The starting design was a 70-residue helical minibinder that sat against a DUF6950 domain-containing protein from Sphingomonadaceae, mainly through its first two helices and its tail.

Target sequence: MDLAARRDATRRTVERFAGHPFVWGRYDCGKMVIAHLRLMGRRPVLGPGGSWKTMAGAHRFARRHGGSGSACLDGWMPGSRIIPAQAIIGDIVEMPGEEPFGAFGVCVGNGRVLAYHEDAEGAAIIQPAQYLGAWRV

Starting binder: HLLTVHEVMKDRAARRFLLALLDEFFGQPMSDAEKRAFIERKREEFQREFGDEHGNFDWDQFEHDLLNDN

Co-folded model of the target and the binder:
């Protein structure tokens, strides 16, 4: 996927999620990542539990699909792990978070990441202090 | 003024309690009666541990979410 296409897909993800209030099942970390992967041309397979509408449903989904959000991403994008310093616009990064959810964001360029953050009502663009992993999307 | 799960999950200790609860609830088959007894026991534990800060958590909504496979 060329850089212009990566910018366009990432812009669409930001437009959909940035500033929208958090809603389990529609506007949460997992649904943001899934929507972004689809805009990038990936086909994450969700199965029946992928229609979660609550925190309990999201928890059950993560436990069913590898036991964690990072294992789920490894299953959706085999062999796509990169060093976080190599992440570019459109890539996914992992930050410290609670299992099974973890904390994931979409790189928007220049060290900035679209992510859910407890000091904001919804997804916001932040500069993470620590990375645990990254995926070339 | 009822607190949602999202608001309670901002407190690290309450978050760990709820996540452990979910692992137990989904980690073994239970009858409907066993599920309701489990949830009521956890409600009592939650109230004792977090009632001062999170006593207005919408437990009825959380119970509904658990019982309806969402």
């Amino acid at each position: 996927m060329d850089l212009a296409a990566r910018r366009d897909a990432t812009r669409r993800t930001v437009e959909r999620f940035a500033g929208h209030p958090f809603v389990w099942g529609r506007y949460d970390c997992g649904k943001m990542v899934i929507a972004h992967l689809r805009l990038m041309g990936r086909r994450p397979v969700l199965g029946p539990g992928g229609s979660w509408k609550t925190m309990a449903g999201a928890h059950r989904f993560a436990r069913r699909h590898g036991g964690s959000g990072s294992a789920c991403l490894d299953g959706w994008m085999p062999g796509s792990r990169i060093i976080p310093a190599q992440a570019i616009i459109g890539d996914i990064v992992e930050m410290p978070g609670e299992e099974p959810f973890g904390a994931f964001g979409v790189c928007v360029g220049n060290g900035r990441v679209l992510a859910y953050h407890e000091d904001a009502e919804g997804a916001a663009i932040i500069q993470p202090a620590q990375y645990l992993g990254a995926w070339r999307v | 003024h009822l607190l949602t799960v999202h608001e309670v999950m901002k407190d690290r200790a309450a978050r760990r309690f709820l996540l452990a609860l979910l692992d137990e609830f989904f980690g073994q088959p239970m009858s409907d009666a066993e599920k309701r007894a489990f949830i009521e026991r956890k409600r009592e534990e939650f109230q004792r541990e977090f009632g001062d800060e999170h006593g207005n958590f919408d437990w009825d909504q959380f119970e509904h979410d658990l019982l309806n496979d969402n």

Binder helix 1 rested on the target's Phe22 and Met55. Helix 2 ran from target Glu98 and Phe101 across the helix bearing Met55, Ala56, His59, Arg60 and Arg63, while helix 4 and the tail reached target Lys53, Thr54 and Arg60. All structures and binding effects here came from computation, not measurement. Each mutant was made from the baseline, meaning the best design up to that point.

The first mutant had phenylalanine in place of Arg16 in helix 2 and tyrosine in place of Asp69 in the tail. The originals formed salt bridges with target Glu98 and Arg60, respectively. This mutant was predicted to bind far less tightly than the baseline. It could not be placed reliably, plausibly because both charge pairs were gone.

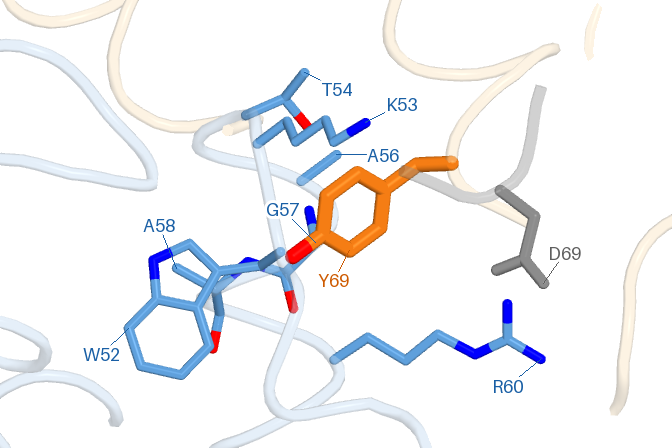
Tyrosine (orange) in place of Asp69 (gray), overlaid on the earlier pose near target Lys53, Thr54 and Arg60 (blue). Dashes in these pictures mark polar contacts in a single prediction; the text counts only contacts that most of the models share.

Next came glycine in place of Leu22 and threonine in place of Phe26, helix 2 residues that together covered target Met55, Ala56, His59 and Arg60. As a variant of the baseline, this was a much weaker predicted binder. No dependable arrangement emerged, and the smaller residues probably left that surface uncovered.

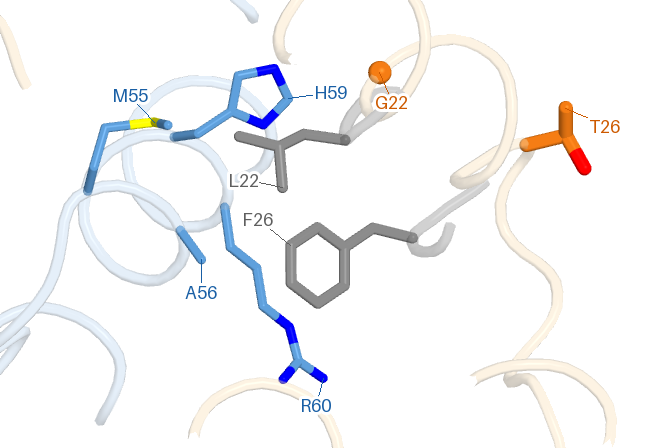
Glycine and threonine in place of Leu22 and Phe26, overlaid on the earlier pose beside target Met55, Ala56, His59 and Arg60.

Also in helix 2, leucine went in place of Arg12, which grazed target Glu98, and methionine in place of Leu19, which lay against target Glu98 and Phe101. Predicted binding was down versus the baseline. The placement was uncertain, and neither substitution could be singled out.

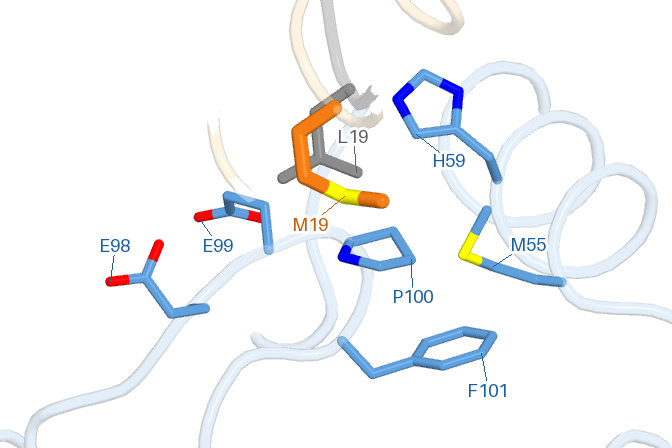
Methionine in place of Leu19, near target Glu98 and Phe101.

Another mutant put tyrosine in place of that same Leu19 and valine in place of Arg15, a salt-bridge partner of target Glu98. The binder carrying both roughly matched the baseline in computed binding, and was not kept. Val15 made no lasting contact, but Tyr19 added target Met55 to leucine's contacts and binder Arg12 paired with target Glu118. Gains may have offset losses.

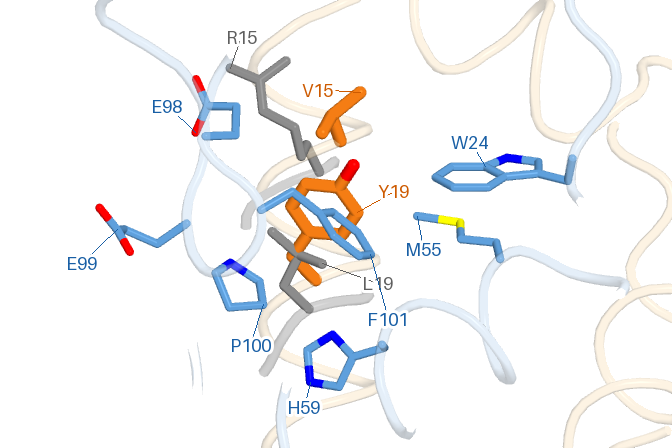
Tyrosine and valine in place of Leu19 and Arg15, near target Met55, Glu98 and Phe101.

Arginine in place of Lys10, which brushed target Glu118 from helix 1, came with lysine in place of Leu22, which sat on target Met55, Ala56 and His59. Introducing them sharply lowered predicted affinity. No trustworthy complex resulted; burying a charge at position 22 was a likely cost, though it was not tested alone.

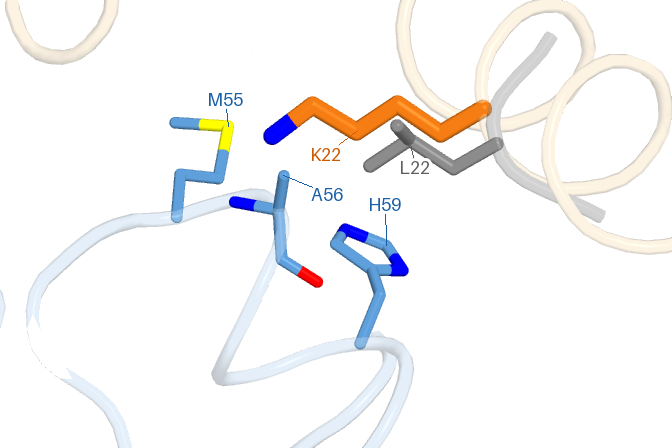
Lysine in place of Leu22, beside target Met55, Ala56 and His59.

Isoleucine then went in place of His6, which touched target Phe22 from helix 1, and tryptophan in place of Asp23, which bonded to target His59 and Arg63 from helix 2. What happened to modelled binding was that it fell steeply. The binder had no clear position, perhaps partly because bulky, neutral tryptophan could not reproduce aspartate's polar contacts.

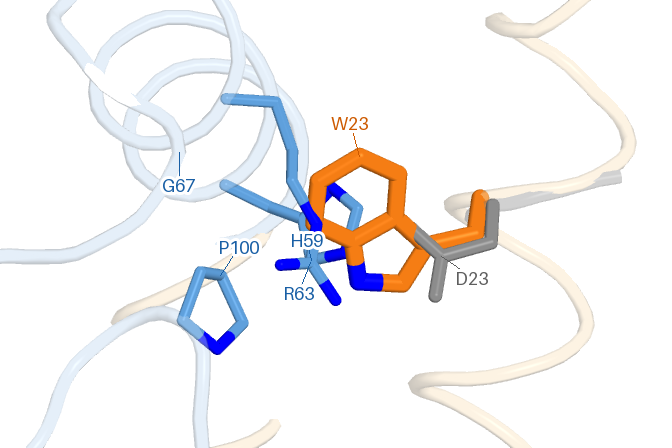
Tryptophan in place of Asp23, overlaid on the earlier pose near target His59 and Arg63.

A single substitution put aspartate in place of Lys10, at the fringe of the interface by target Glu118. Taken alone, this mutant was expected to bind far less tightly than the baseline. Its contacts could not be assigned. Repulsion between acids or a less stable helix 1 might account for what lysine's faint contact did not.

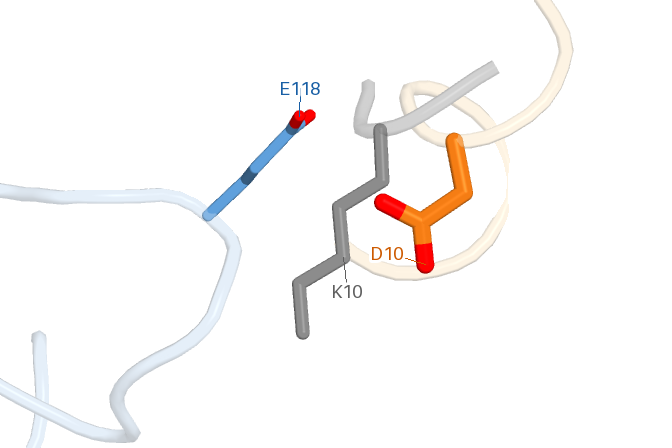
Aspartate in place of Lys10, with target Glu118.

Aspartate was also tried in place of Arg15, which leaned on and paired with target Glu98. This was a far weaker predicted binder than the baseline, with no reliable placement. Since valine had been tolerated here alongside Tyr19, an acid facing target Glu98 probably cost more than the lost salt bridge alone.

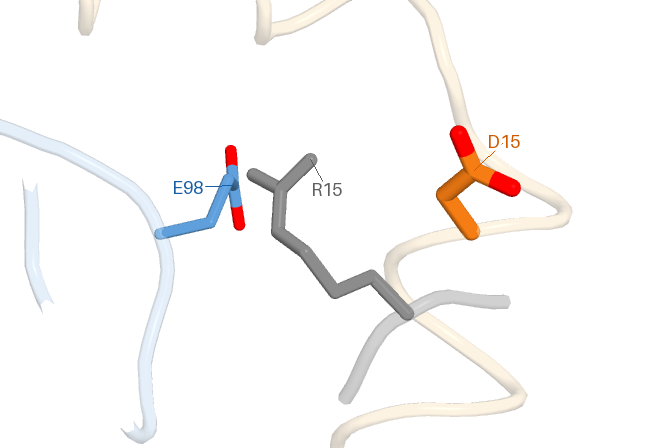
Aspartate in place of Arg15, with target Glu98.

At the tail's tip, tyrosine went in place of Asn70, whose backbone hydrogen-bonded to that of target Lys53. Computed binding was down against the baseline. Tyr70 kept the bond and also rested on that lysine, while binder Arg16 lost its salt bridge to target Glu98. The local contacts did not explain the drop.

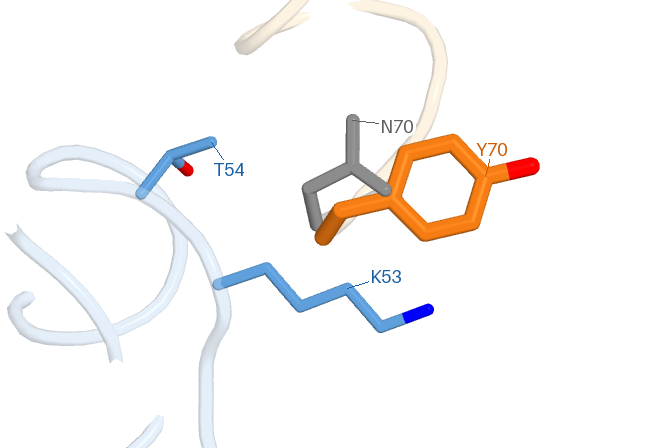
Tyrosine in place of Asn70, beside target Lys53 and Thr54.

The next mutant had arginine in place of Glu53, a binder loop residue with no consistent target contact. It outperformed the baseline in predicted binding and became the new baseline. Arg53 made no lasting contact either, although binder Phe26 now reached target His59. Any benefit was presumably indirect.

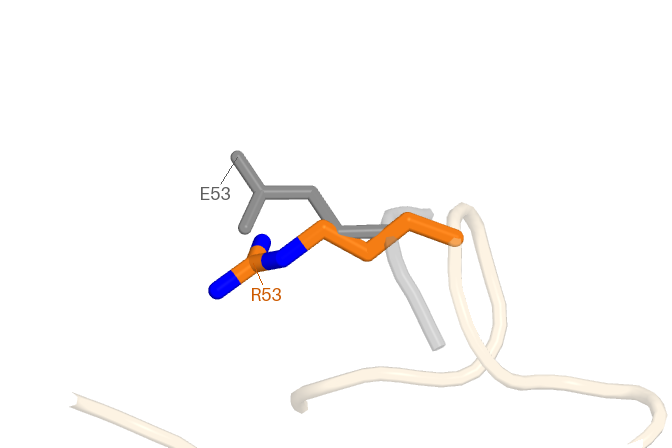
Arginine in place of binder Glu53, with no target residue close enough to draw.

Glutamine in place of Met9, which met target Met55 from helix 1, came with isoleucine in place of Leu19, on target Glu98 and Phe101. Introducing the pair raised predicted affinity, and both were carried forward. Gln9 kept the methionine contact and hydrogen-bonded to target Trp24, which binder His6 now touched too. Ile19 retained leucine's partners, and binder Leu66 gained a backbone hydrogen bond to target Arg60. Engaging the tryptophan may have helped, but neither substitution was isolated.

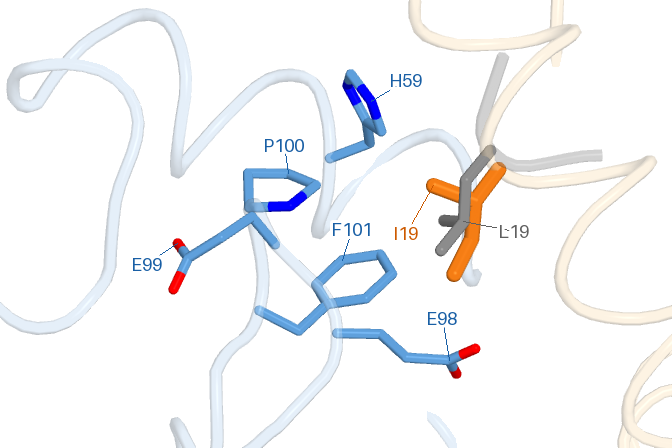
Isoleucine in place of Leu19, near target Glu98 and Phe101.

Phenylalanine went in place of His6, which now contacted target Phe22, Val23 and Trp24, and leucine in place of Arg16, which paired with target Glu98. Predicted binding went down a long way. Phe6 only skimmed the target, lacking histidine's hydrogen bond to the target Trp24 backbone, and Leu16 touched the glutamate without a salt bridge. Both polar losses could have mattered.

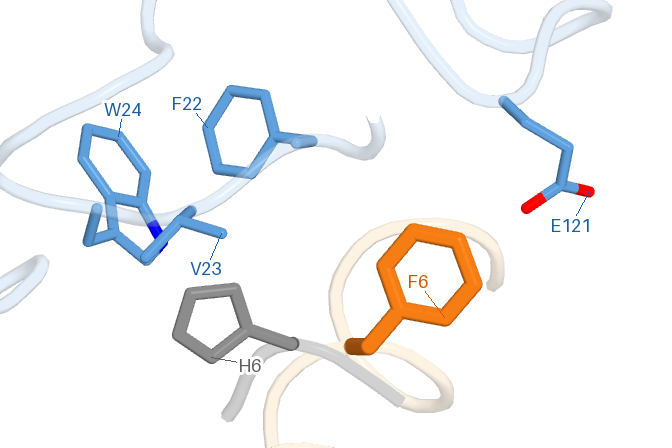
Phenylalanine in place of His6, near target Phe22, Val23, Trp24 and Glu121.

Proline in place of Leu22, over target Met55, Ala56 and His59, accompanied glycine in place of Leu66, the helix 4 residue bonded to target Arg60. This mutant was predicted to bind much less tightly than the baseline. No credible complex formed in the model, possibly because both new residues tend to disrupt helices.

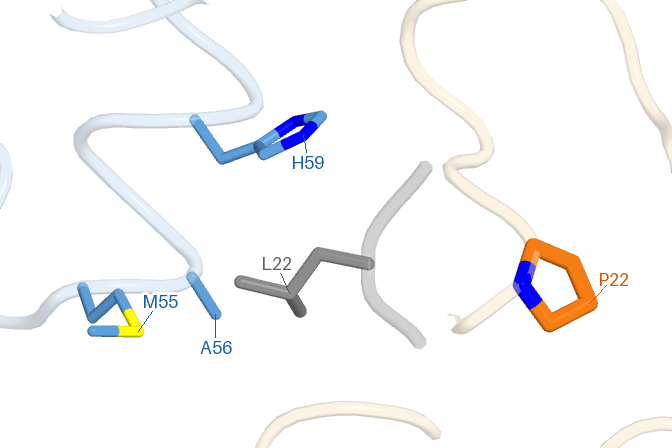
Proline in place of Leu22, overlaid on the earlier pose beside target Met55, Ala56 and His59.

Then came methionine in place of Val5, on target Met55 from helix 1, and tyrosine in place of Arg15, paired with target Glu98. As a variant of the baseline, this was a weaker computed binder. Both new residues touched target Met55, and Tyr15 still met the glutamate, without a charge pair. Binder His6 also slipped off target Trp24, so the added bulk may have unsettled its neighbours.

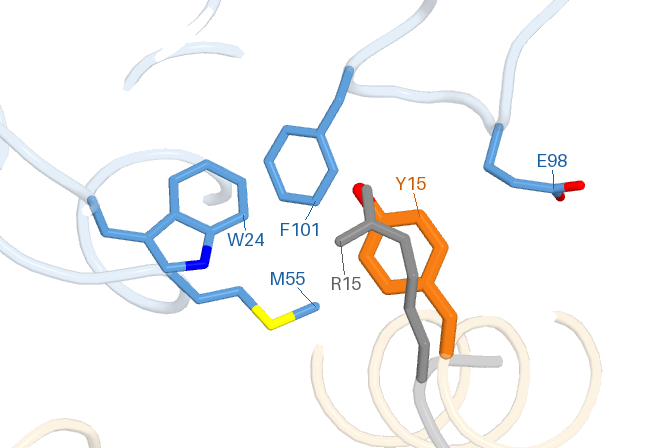
Tyrosine in place of Arg15, near target Trp24, Met55, Glu98 and Phe101.

Phenylalanine in place of Gln9, hydrogen-bonded to target Trp24, was combined with tyrosine in place of Ile19, against target Glu98 and Phe101. Predicted binding was far below the baseline. Phe9 touched the tryptophan without bonding, Tyr19 lay on target Met55 and Phe101, and binder Asp23 lost its hydrogen bond to target His59. Tyr19 had been tolerated earlier, which cast suspicion on Phe9, though the background differed.

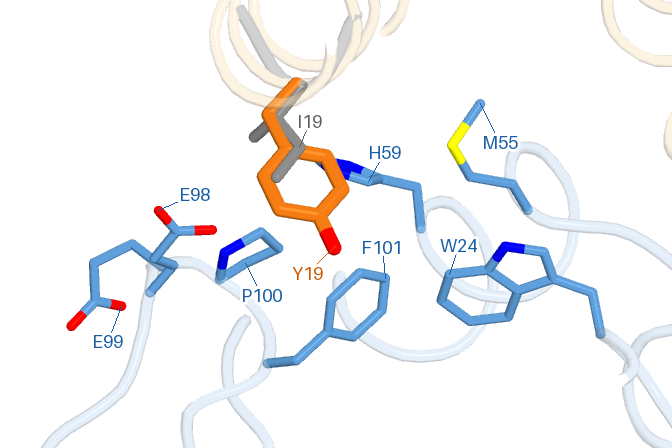
Tyrosine in place of Ile19, near target Met55, His59, Glu98 and Phe101.

Glycine went in place of Leu18, which only grazed target Met55. The binder carrying it greatly underperformed the baseline in modelled binding. Its position was unresolved, and with so little direct contact to lose, a destabilised helix 2 seemed a reasonable explanation.

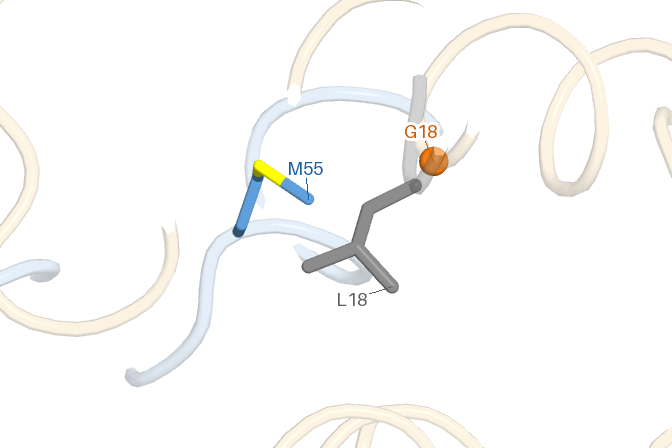
Glycine in place of Leu18, with target Met55.

Leucine in place of His54, a binder loop residue without a regular target partner, came with aspartate in place of Asn70, whose backbone bonded to target Lys53 and Thr54. Introducing them raised computed affinity, making this the baseline. Leu54 stayed unengaged, while Asp70 nestled against target Trp52 and Lys53, hydrogen-bonded to the Lys53 backbone and Thr54, and formed a salt bridge with Arg60. An acid plausibly suited this basic patch, though Leu54 may have contributed.

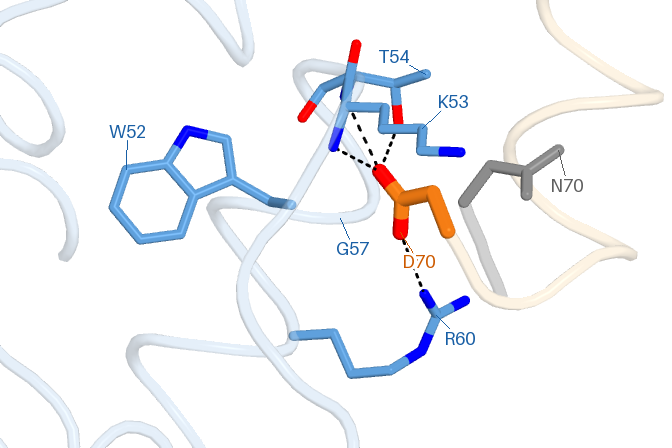
Aspartate in place of Asn70, beside target Trp52, Lys53, Thr54 and Arg60.

Arginine in place of Lys10, now without a stable contact, was paired with histidine in place of Phe26, which covered target Ala56, His59, Arg60 and Arg63. What happened to predicted binding was a steep fall. His26 kept those partners and added hydrogen bonds, Arg10 hardly reached the target, and binder His6 lost its hold on target Val23 and Trp24. That loss or the more polar ring might have been responsible.

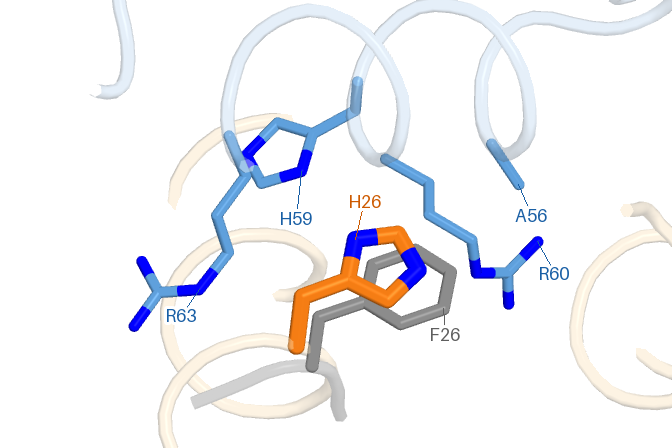
Histidine in place of Phe26, against target Ala56, His59, Arg60 and Arg63.

The best design overall carried Gln9, Ile19, Arg53, Leu54 and Asp70, and was predicted to bind far better than the start.

Final binder: HLLTVHEVQKDRAARRFLIALLDEFFGQPMSDAEKRAFIERKREEFQREFGDRLGNFDWDQFEHDLLNDD

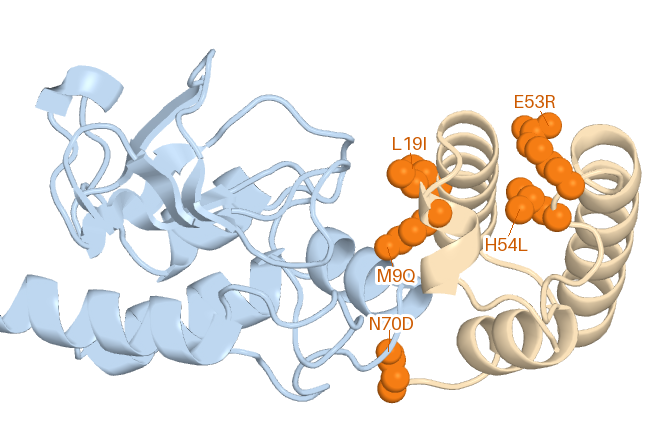
The final complex, with the target pale blue, the binder pale orange and side chains changed from the start as orange spheres.

For this target, the predictions favored a hydrophobic face on binder helix 2: Leu18, Leu22 and Phe26 along the target helix from Met55 to Arg63, and Ile19 against target Glu98 and Phe101. Around it they favored hydrogen-bonding side chains, with His6 and Gln9 at target Trp24 and Asp23 at target His59. They also favored complementary charges, with Arg12 and Arg15 facing target Glu118 and Glu98, and Asp69 and Asp70 facing target Arg60.

The clearest things to avoid, from single substitutions, were aspartate at binder position 10 or 15, glycine at 18 and, less severely, tyrosine at 70. Paired substitutions argued more tentatively against glycine, proline or lysine at 22, polar residues at 26, and hydrophobic replacements for His6 or Arg16.